The target is a bacterial RNA-binding S4 domain-containing protein.

Target sequence: MESTRVDRWLWAVRLTKTRSDAAAACKGGHVRVNDRPAKAATSVSPGDEVRARVGDKTKVVEVVRVIQKRVGAADAATCFIDRTPAPPPEAAIPVARRDRGAGRPTKRERRVLDKFRTGQL

Starting minibinder sequence: SEEERREERLRDIADQIFYDFVEENGLEEYLSDEELGRYAEFFFERFKRNPDEEKFKRDLEEFKKLVQ

Predicted complex (target, then binder):
Amino acid sequence: MESTRVDRWLWAVRLTKTRSDAAAACKGGHVRVNDRPAKAATSVSPGDEVRARVGDKTKVVEVVRVIQKRVGAADAATCFIDRTPAPPPEAAIPVARRDRGAGRPTKRERRVLDKFRTGQL
Amino acid sequence: SEEERREERLRDIADQIFYDFVEENGLEEYLSDEELGRYAEFFFERFKRNPDEEKFKRDLEEFKKLVQ
């Protein structure tokens, strides 16, 4: 019986675009597994319910299959049952988007990155 | 577009390799999720310029030395 981290799973089944988006959603409190707040490392297994808000969209899915590697859209769709409630017909109210807060690199981070930029590594 | 699709494929590959490496080596002990996200983006851009998986993995070994 297999399980995996919820952040890895969200990304693997293409519910997030990037792996770091999945982790950020968990850290921001936007992911629940079986009605409990989930950390990035929270395990998911077949039969679990995952509720996740990524950007301005919320998804509610039941886990059908656990996978470890990101797959194409057709295969990803076989890994969950989408139970997201339909939005109201007039849900055209624009939602203000926040900048993602890319953040400036830390001093350590800049020194690490500079070694690769200068071609030394 | 075809360029957008190529970039998506390269990002999928880079994220897979990068985050597998992070997990296999326990780098979450040293780096926050925010730092990991920024490093993942940096290494993706590097991979996009030279999509050589073996070179990418060697770069990650050096990265590990620098952050541990």

All structures described here, and every gain, loss or lack of change in binding, are computational estimates rather than measurements.

The variant D20Q/V67Y is predicted to bind far more weakly than the starting design, which remains the reference (the best design so far). Binder D20, in helix 1, forms a salt bridge with target R8, while binder V67, in helix 3, only grazes target R108 and V112. The variant cannot be placed reliably on the target. Loss of the charge pair or the bulk of tyrosine could be responsible.

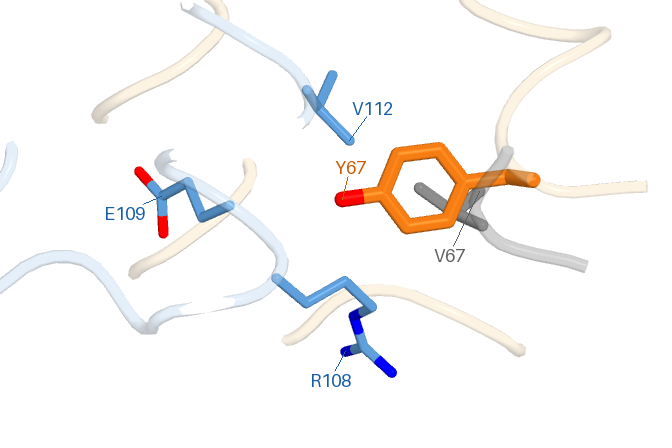
V67Y beside target R108, E109 and V112, with the old side chain in gray, the new one in orange and target residues in blue. The close-ups each come from a single predicted structure, whose polar contacts are dashed; the text goes by what most predictions agree on, which may be fewer bonds.

R11K/E34Y is expected to reduce affinity sharply and is not kept. In the reference, binder R11 rests against target T18, and binder E34, in helix 2, lies along target K27 and pairs with its charge. No dependable complex emerges for the variant. Lysine lacks the broad guanidinium group of arginine and tyrosine cannot form the salt bridge, so either may contribute.

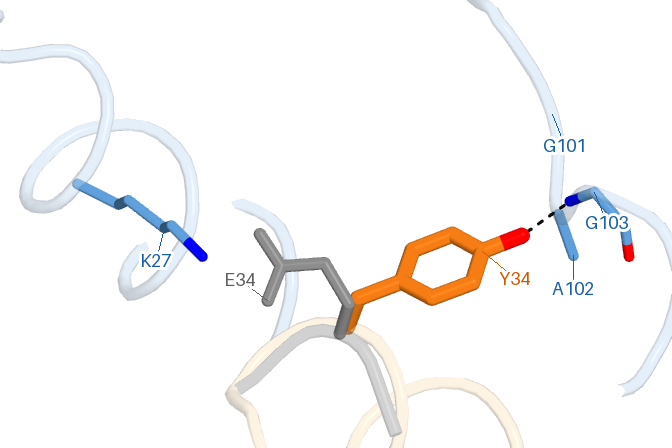
E34Y with target K27 and G101 to G103.

D15E/E62I is predicted to bind more tightly. Like the aspartate before it, binder E15 contacts target W11 and hydrogen bonds to the backbone of target R19, but its longer side chain also forms a hydrogen bond to W11 and reaches target T18. In helix 3, I62 retains the contact with target F116 and gives up the one with L121. Better reach and a nonpolar neighbor for the F116 ring are both plausible benefits. The variant becomes the reference.

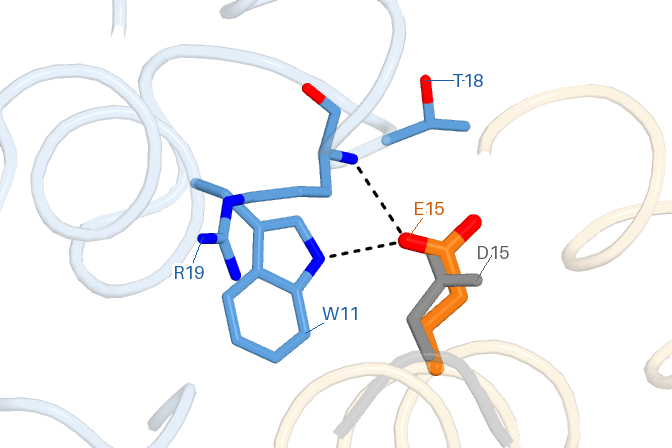
D15E with target W11, T18 and R19.

E24K/D33Y is computed to be unfavorable, leaving the reference unchanged. Binder position 24 has no lasting target contact with either side chain. In helix 2, D33 touches target A23, whereas Y33 lies against target A24 and K27. Elsewhere, binder Y19 gains a hydrogen bond to target S20 and binder E28 a salt bridge to target R5, but binder E15 loses its packing against target W11. That loss, or added positive charge against an arginine-rich target, may outweigh the gains.

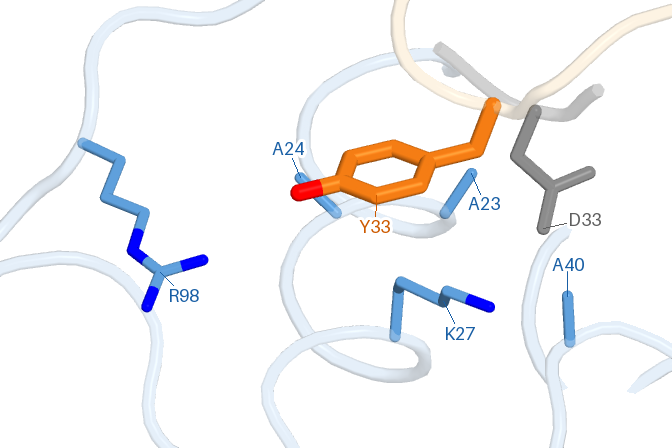
D33Y with target A23, A24, K27 and A40.

By the model, R11K/F42A is much less likely to bind, and it is set aside. Binder R11 touches target T18 near the like charge of K17, and binder F42 sits against target L113 and F116. The variant has no well-defined binding mode. Alanine would remove most of the hydrophobic contact at position 42, although that effect cannot be separated from the lysine's.

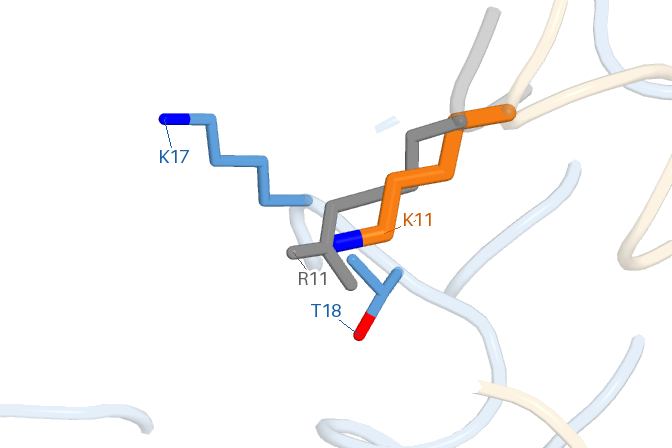
R11K with target K17 and T18.

The triple replacement E8D/E23Y/E34W is expected to hurt binding severely and is dropped. Each original glutamate makes a salt bridge: binder E8 to target R14, binder E23 to target R8 and R19, and binder E34 to target K27. Shortening one acid and exchanging the others for aromatics probably erodes the charge match, but the variant's placement is too uncertain to show new contacts.

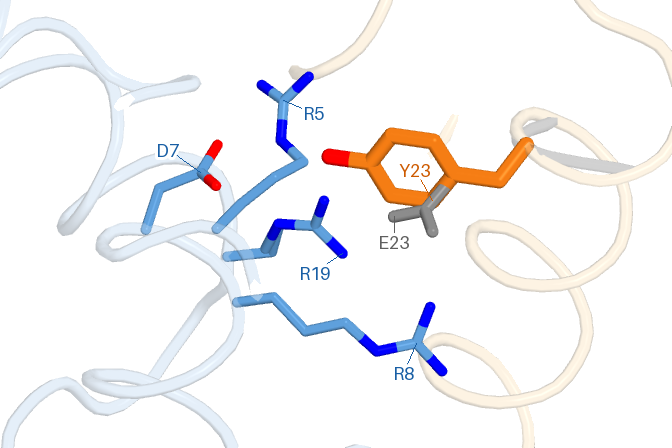
E23Y, overlaid on the reference pose, with target R5, D7, R8 and R19.

For Y19W/D33Y, predicted binding is about the same, and the reference stands. Binder W19 lies against target R19, as the tyrosine does. Binder Y33 keeps the contact with target A23, extends to A40 and hydrogen bonds to target R5. Binder R11 also meets target K17 and binder E28 pairs with target R5, while the hydrogen bond from binder E15 to target W11 disappears. The gains and the loss may roughly cancel.

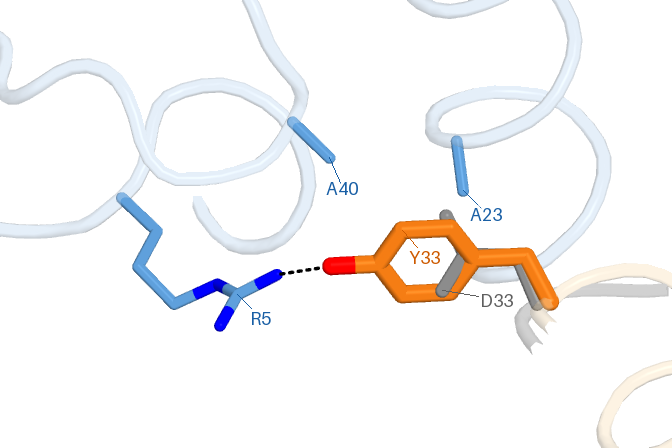
D33Y with target R5, A23 and A40.

E34W/E35K/I62E is predicted to bind more weakly and is not adopted. Binder position 34 trades its salt bridge with target K27 for tryptophan packing against the target loop from G101 to G103. Binder K35 loses the bridge to target R108 and only brushes T106, although the like-charge pairing with target E109 is gone. Binder E62 scarcely reaches target F116. A backbone hydrogen bond to target R108 shifts from binder Y30 to V67, and binder R38 leaves target G103. The new loop contact apparently does not repay these losses.

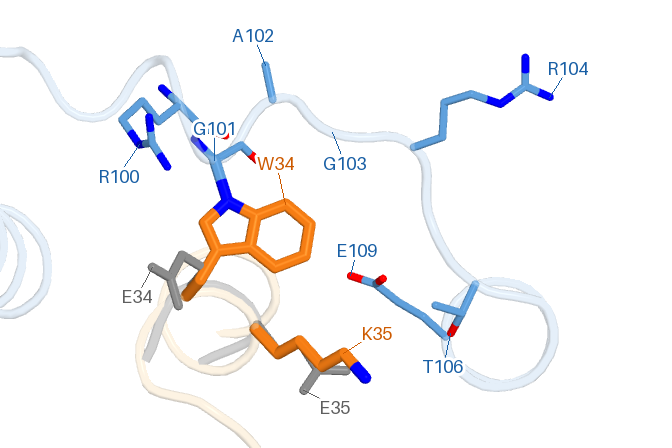
E34W/E35K with target R100 to R104, T106 and E109.

D12F/F42H is computed to be strongly unfavorable, so neither replacement is retained. Binder D12 bridges target R14 and R70, which phenylalanine cannot do, and histidine offers target L113 and F116 a smaller, more polar ring than binder F42. No trustworthy bound structure results, possibly because a charged patch and a hydrophobic patch are disturbed together.

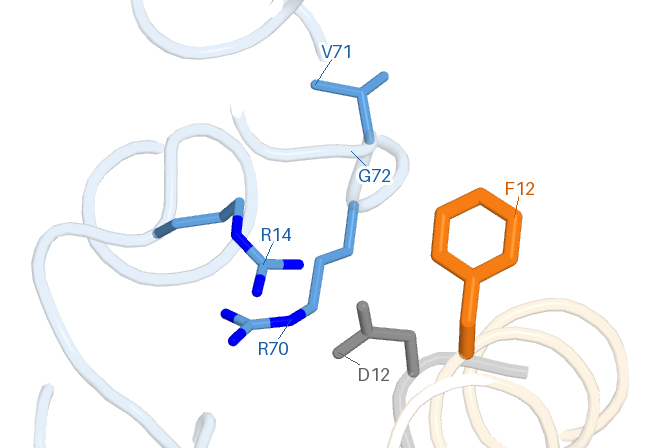
D12F with target R14, R70, V71 and G72.

With E15T/Y39D, the model finds binding far less likely, and the reference is unchanged. Threonine is probably too short to reproduce the contacts of binder E15 with target W11, T18 and R19. Binder Y39 covers target E109, V112 and L113, where aspartate would put a negative charge beside an acid and nonpolar side chains. These explanations rest on the reference, since the variant does not dock convincingly.

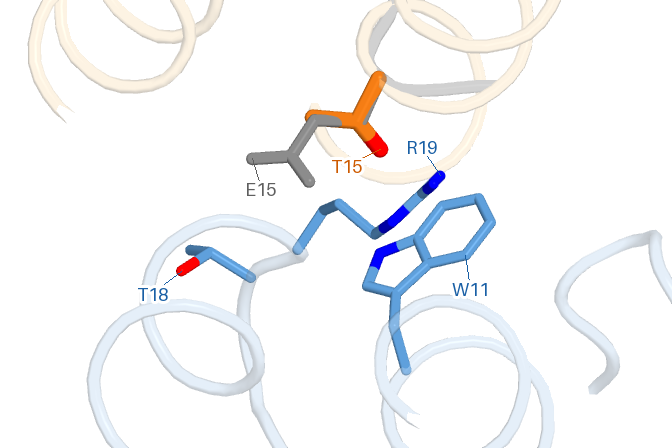
E15T, overlaid on the reference pose, with target W11, T18 and R19.

Y19F/E23D/R38K is expected to reduce affinity greatly and is discarded. In the reference, binder Y19 touches target R19, binder E23 pairs with target R8 and R19, and binder R38 bridges target E109 while lying against G103 and R104. Every charge is preserved, yet the variant's position on the target is unresolved. The contacts do not reveal which of these conservative replacements matters.

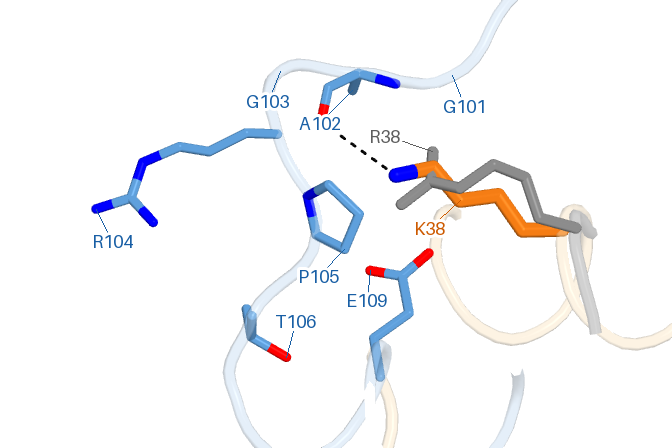
R38K with target G101 to T106 and E109.

Y39F/R46Q is predicted to bind much more weakly and is not carried forward. Binder F39 still meets target E109, V112 and L113. Binder R46 lies against target F116 and hydrogen bonds to its backbone, whereas Q46 bonds to target Q120 instead. In helix 1, Y19 gains a hydrogen bond to target S20, but binder R11 leaves target K17 and T18, and binder E15 no longer packs against target W11. The lost hold on F116 is a plausible cause, though the missing hydroxyl at position 39 may also count.

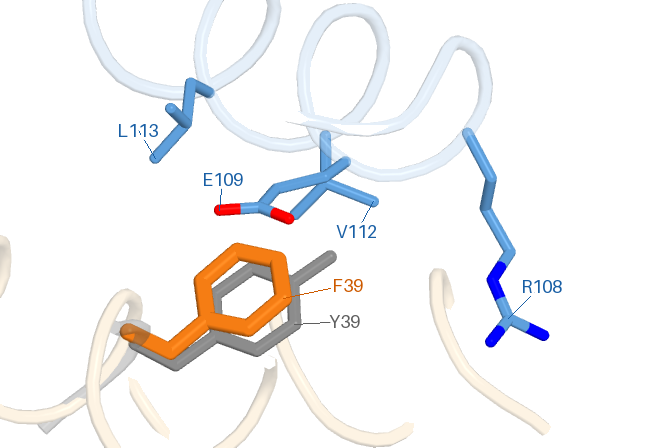
Y39F with target R108, E109, V112 and L113.

E23K/E35H/R46E is computed to be highly unfavorable and is rejected. Lysine at binder position 23 would face target R8 and R19 with a like charge. Histidine would likely forfeit the bridge from binder E35 to target R108, and glutamate cannot donate the hydrogen bond that binder R46 gives to the backbone of target F116. Any of these could explain why no credible complex is obtained.

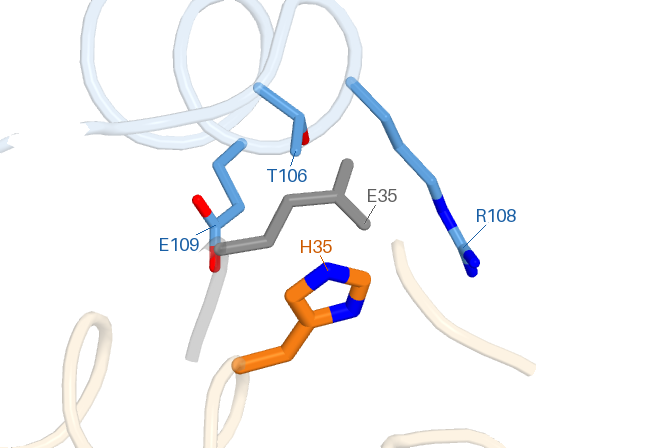
E35H with target T106, R108 and E109.

Y19W/E23D/D33Y is expected to enhance affinity and becomes the reference. Binder W19 stays against target R19, binder D23 keeps the bridges to target R8 and R19, and binder Y33 adds target A40 and a hydrogen bond with R5 to its A23 contact. The shifts at binder R11, E15 and E28 match those in the neutral Y19W/D33Y variant. Only E23D distinguishes the two, so the shorter acid appears to help in this background. Its partners are unchanged, and the contacts do not explain why.

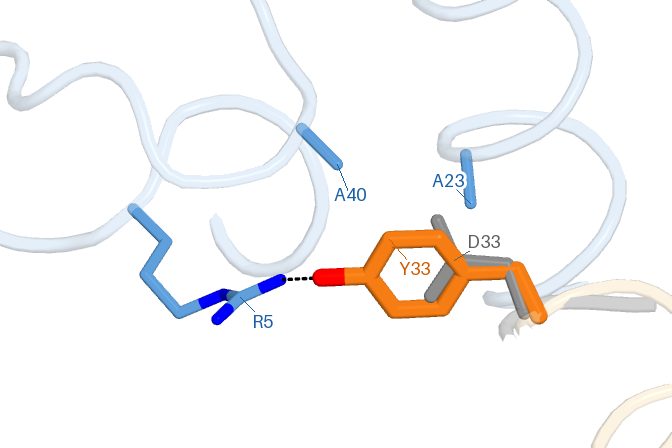
D33Y with target R5, A23 and A40.

F18Y/F56L is more likely to bind, by the model, and both replacements join the reference. Neither binder position 18, in helix 1, nor 56, in helix 3, makes persistent contact with the target before or after. The hydrogen bond from binder E15 to target W11 does return. A small adjustment in how the binder's helices pack together could account for this indirect effect.

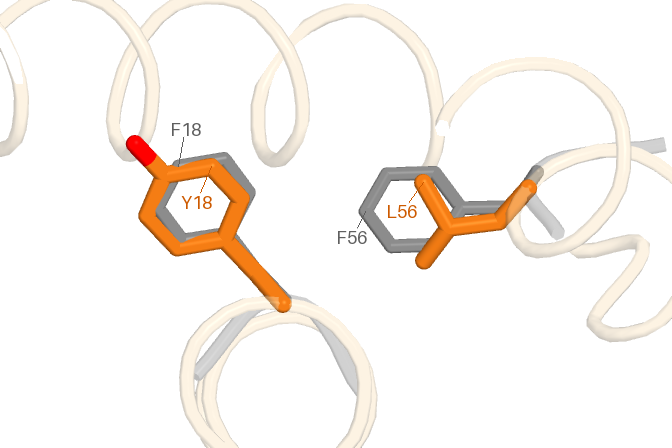
F18Y/F56L, with no target residue close enough to be drawn.

W19Y/Y39F is expected to hurt binding considerably and is not kept. Binder W19 contacts target R19, and binder Y39 contacts target E109, V112 and L113; the variant yields no reliable arrangement for comparison. Tyrosine at position 19 is tolerated in earlier references, whereas both variants containing Y39F fare very poorly. This suggests a role for the Y39 hydroxyl that its target contacts do not reveal, although Y39F is not tested alone.

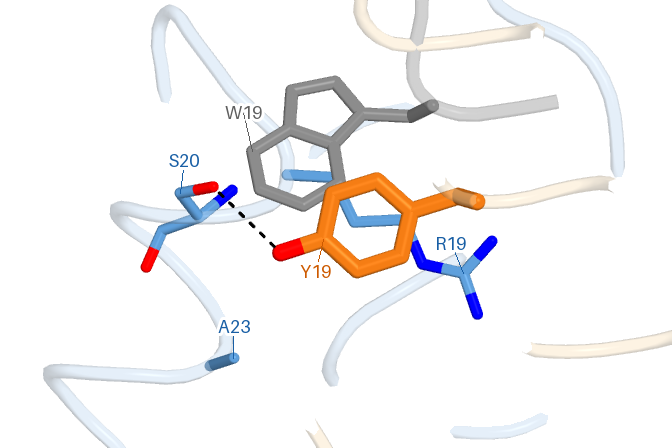
W19Y with target R19, S20 and A23.

For E28Y/Q68M, the prediction is weaker binding, so the reference holds. Binder E28, in a loop, forms a salt bridge with target R5, while Y28 leans on that arginine and hydrogen bonds to target R19. The binder's terminal residue 68 has no stable target contact in either form, though neighboring V67 gains one with target V112. The charge pair may be worth more than the contacts that replace it.

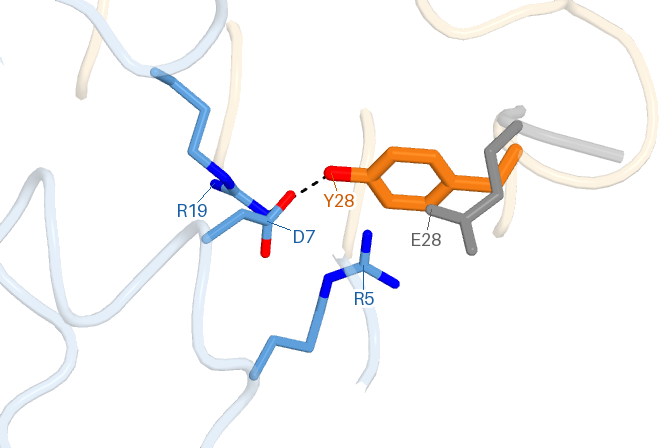
E28Y with target R5, D7 and R19.

R11K/D59T is predicted to bind far more weakly and is not adopted. Binder R11 lies against target K17 and T18, despite sharing the charge of K17, whereas K11 only skims T18. Binder T59 touches target F116 as D59 does, and binder F42 gains contact with target R117. Lost arginine packing is a reasonable explanation, consistent with every variant containing R11K, although each also carries another replacement.

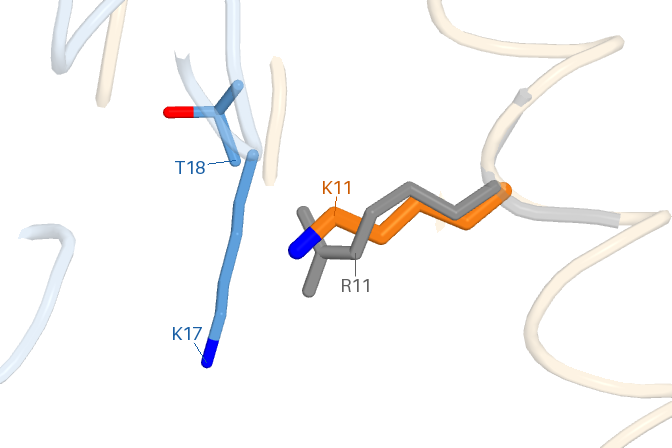
R11K with target K17 and T18.

The best design overall is D15E/F18Y/Y19W/E23D/D33Y/F56L/E62I. It is predicted to bind much more tightly than the starting design, and its interface is modelled with confidence.

Final sequence: SEEERREERLRDIAEQIYWDFVDENGLEEYLSYEELGRYAEFFFERFKRNPDEEKLKRDLEIFKKLVQ

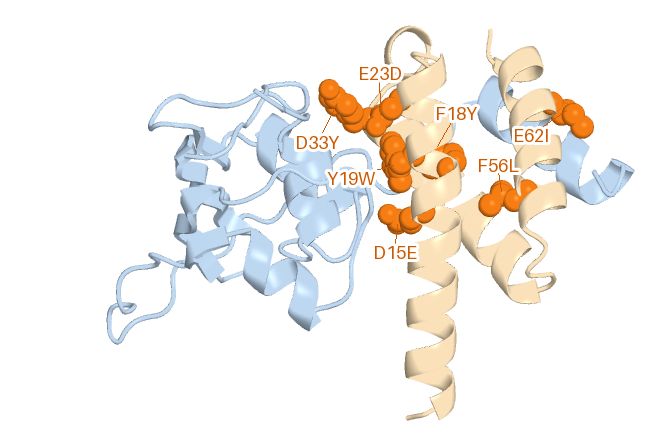
The final complex, with the target in pale blue, the binder in pale orange and side chains that differ from the start as orange spheres.

The predictions favor a binder that meets this target's basic residues with acids. Binder E8 and D12 pair with target R14, and D12 also with R70. Binder D20 and D23 pair with target R8, and D23 also with R19, while binder E28 and E34 meet target R5 and K27, respectively. Length appears to matter as well as charge: the favored design has glutamate at binder position 15, reaching target W11 and T18, and aspartate at 23. Aromatics fit at binder position 19, against target R19, and at 33, against target A23 and A40, although Y19W/D33Y alone brings no predicted gain.

The predictions also favor hydrophobic cover for target V112, L113 and F116, supplied by binder Y39, F42, F43, I62, F63 and L66. Binder arginines flank this patch, with R38 pairing with target E109 and R46 bonding to the backbone of target F116. Away from the interface, binder Y18 and L56 are favorable as a pair.

The changes to avoid are neutralizing or reversing the paired acids, placing small or polar residues at binder positions 39 and 42, and replacing binder R46. Even the conservative R11K, R38K and Y39F occur only in variants with much weaker predicted binding. Because the replacements are tested in groups, these preferences for individual positions remain inferences.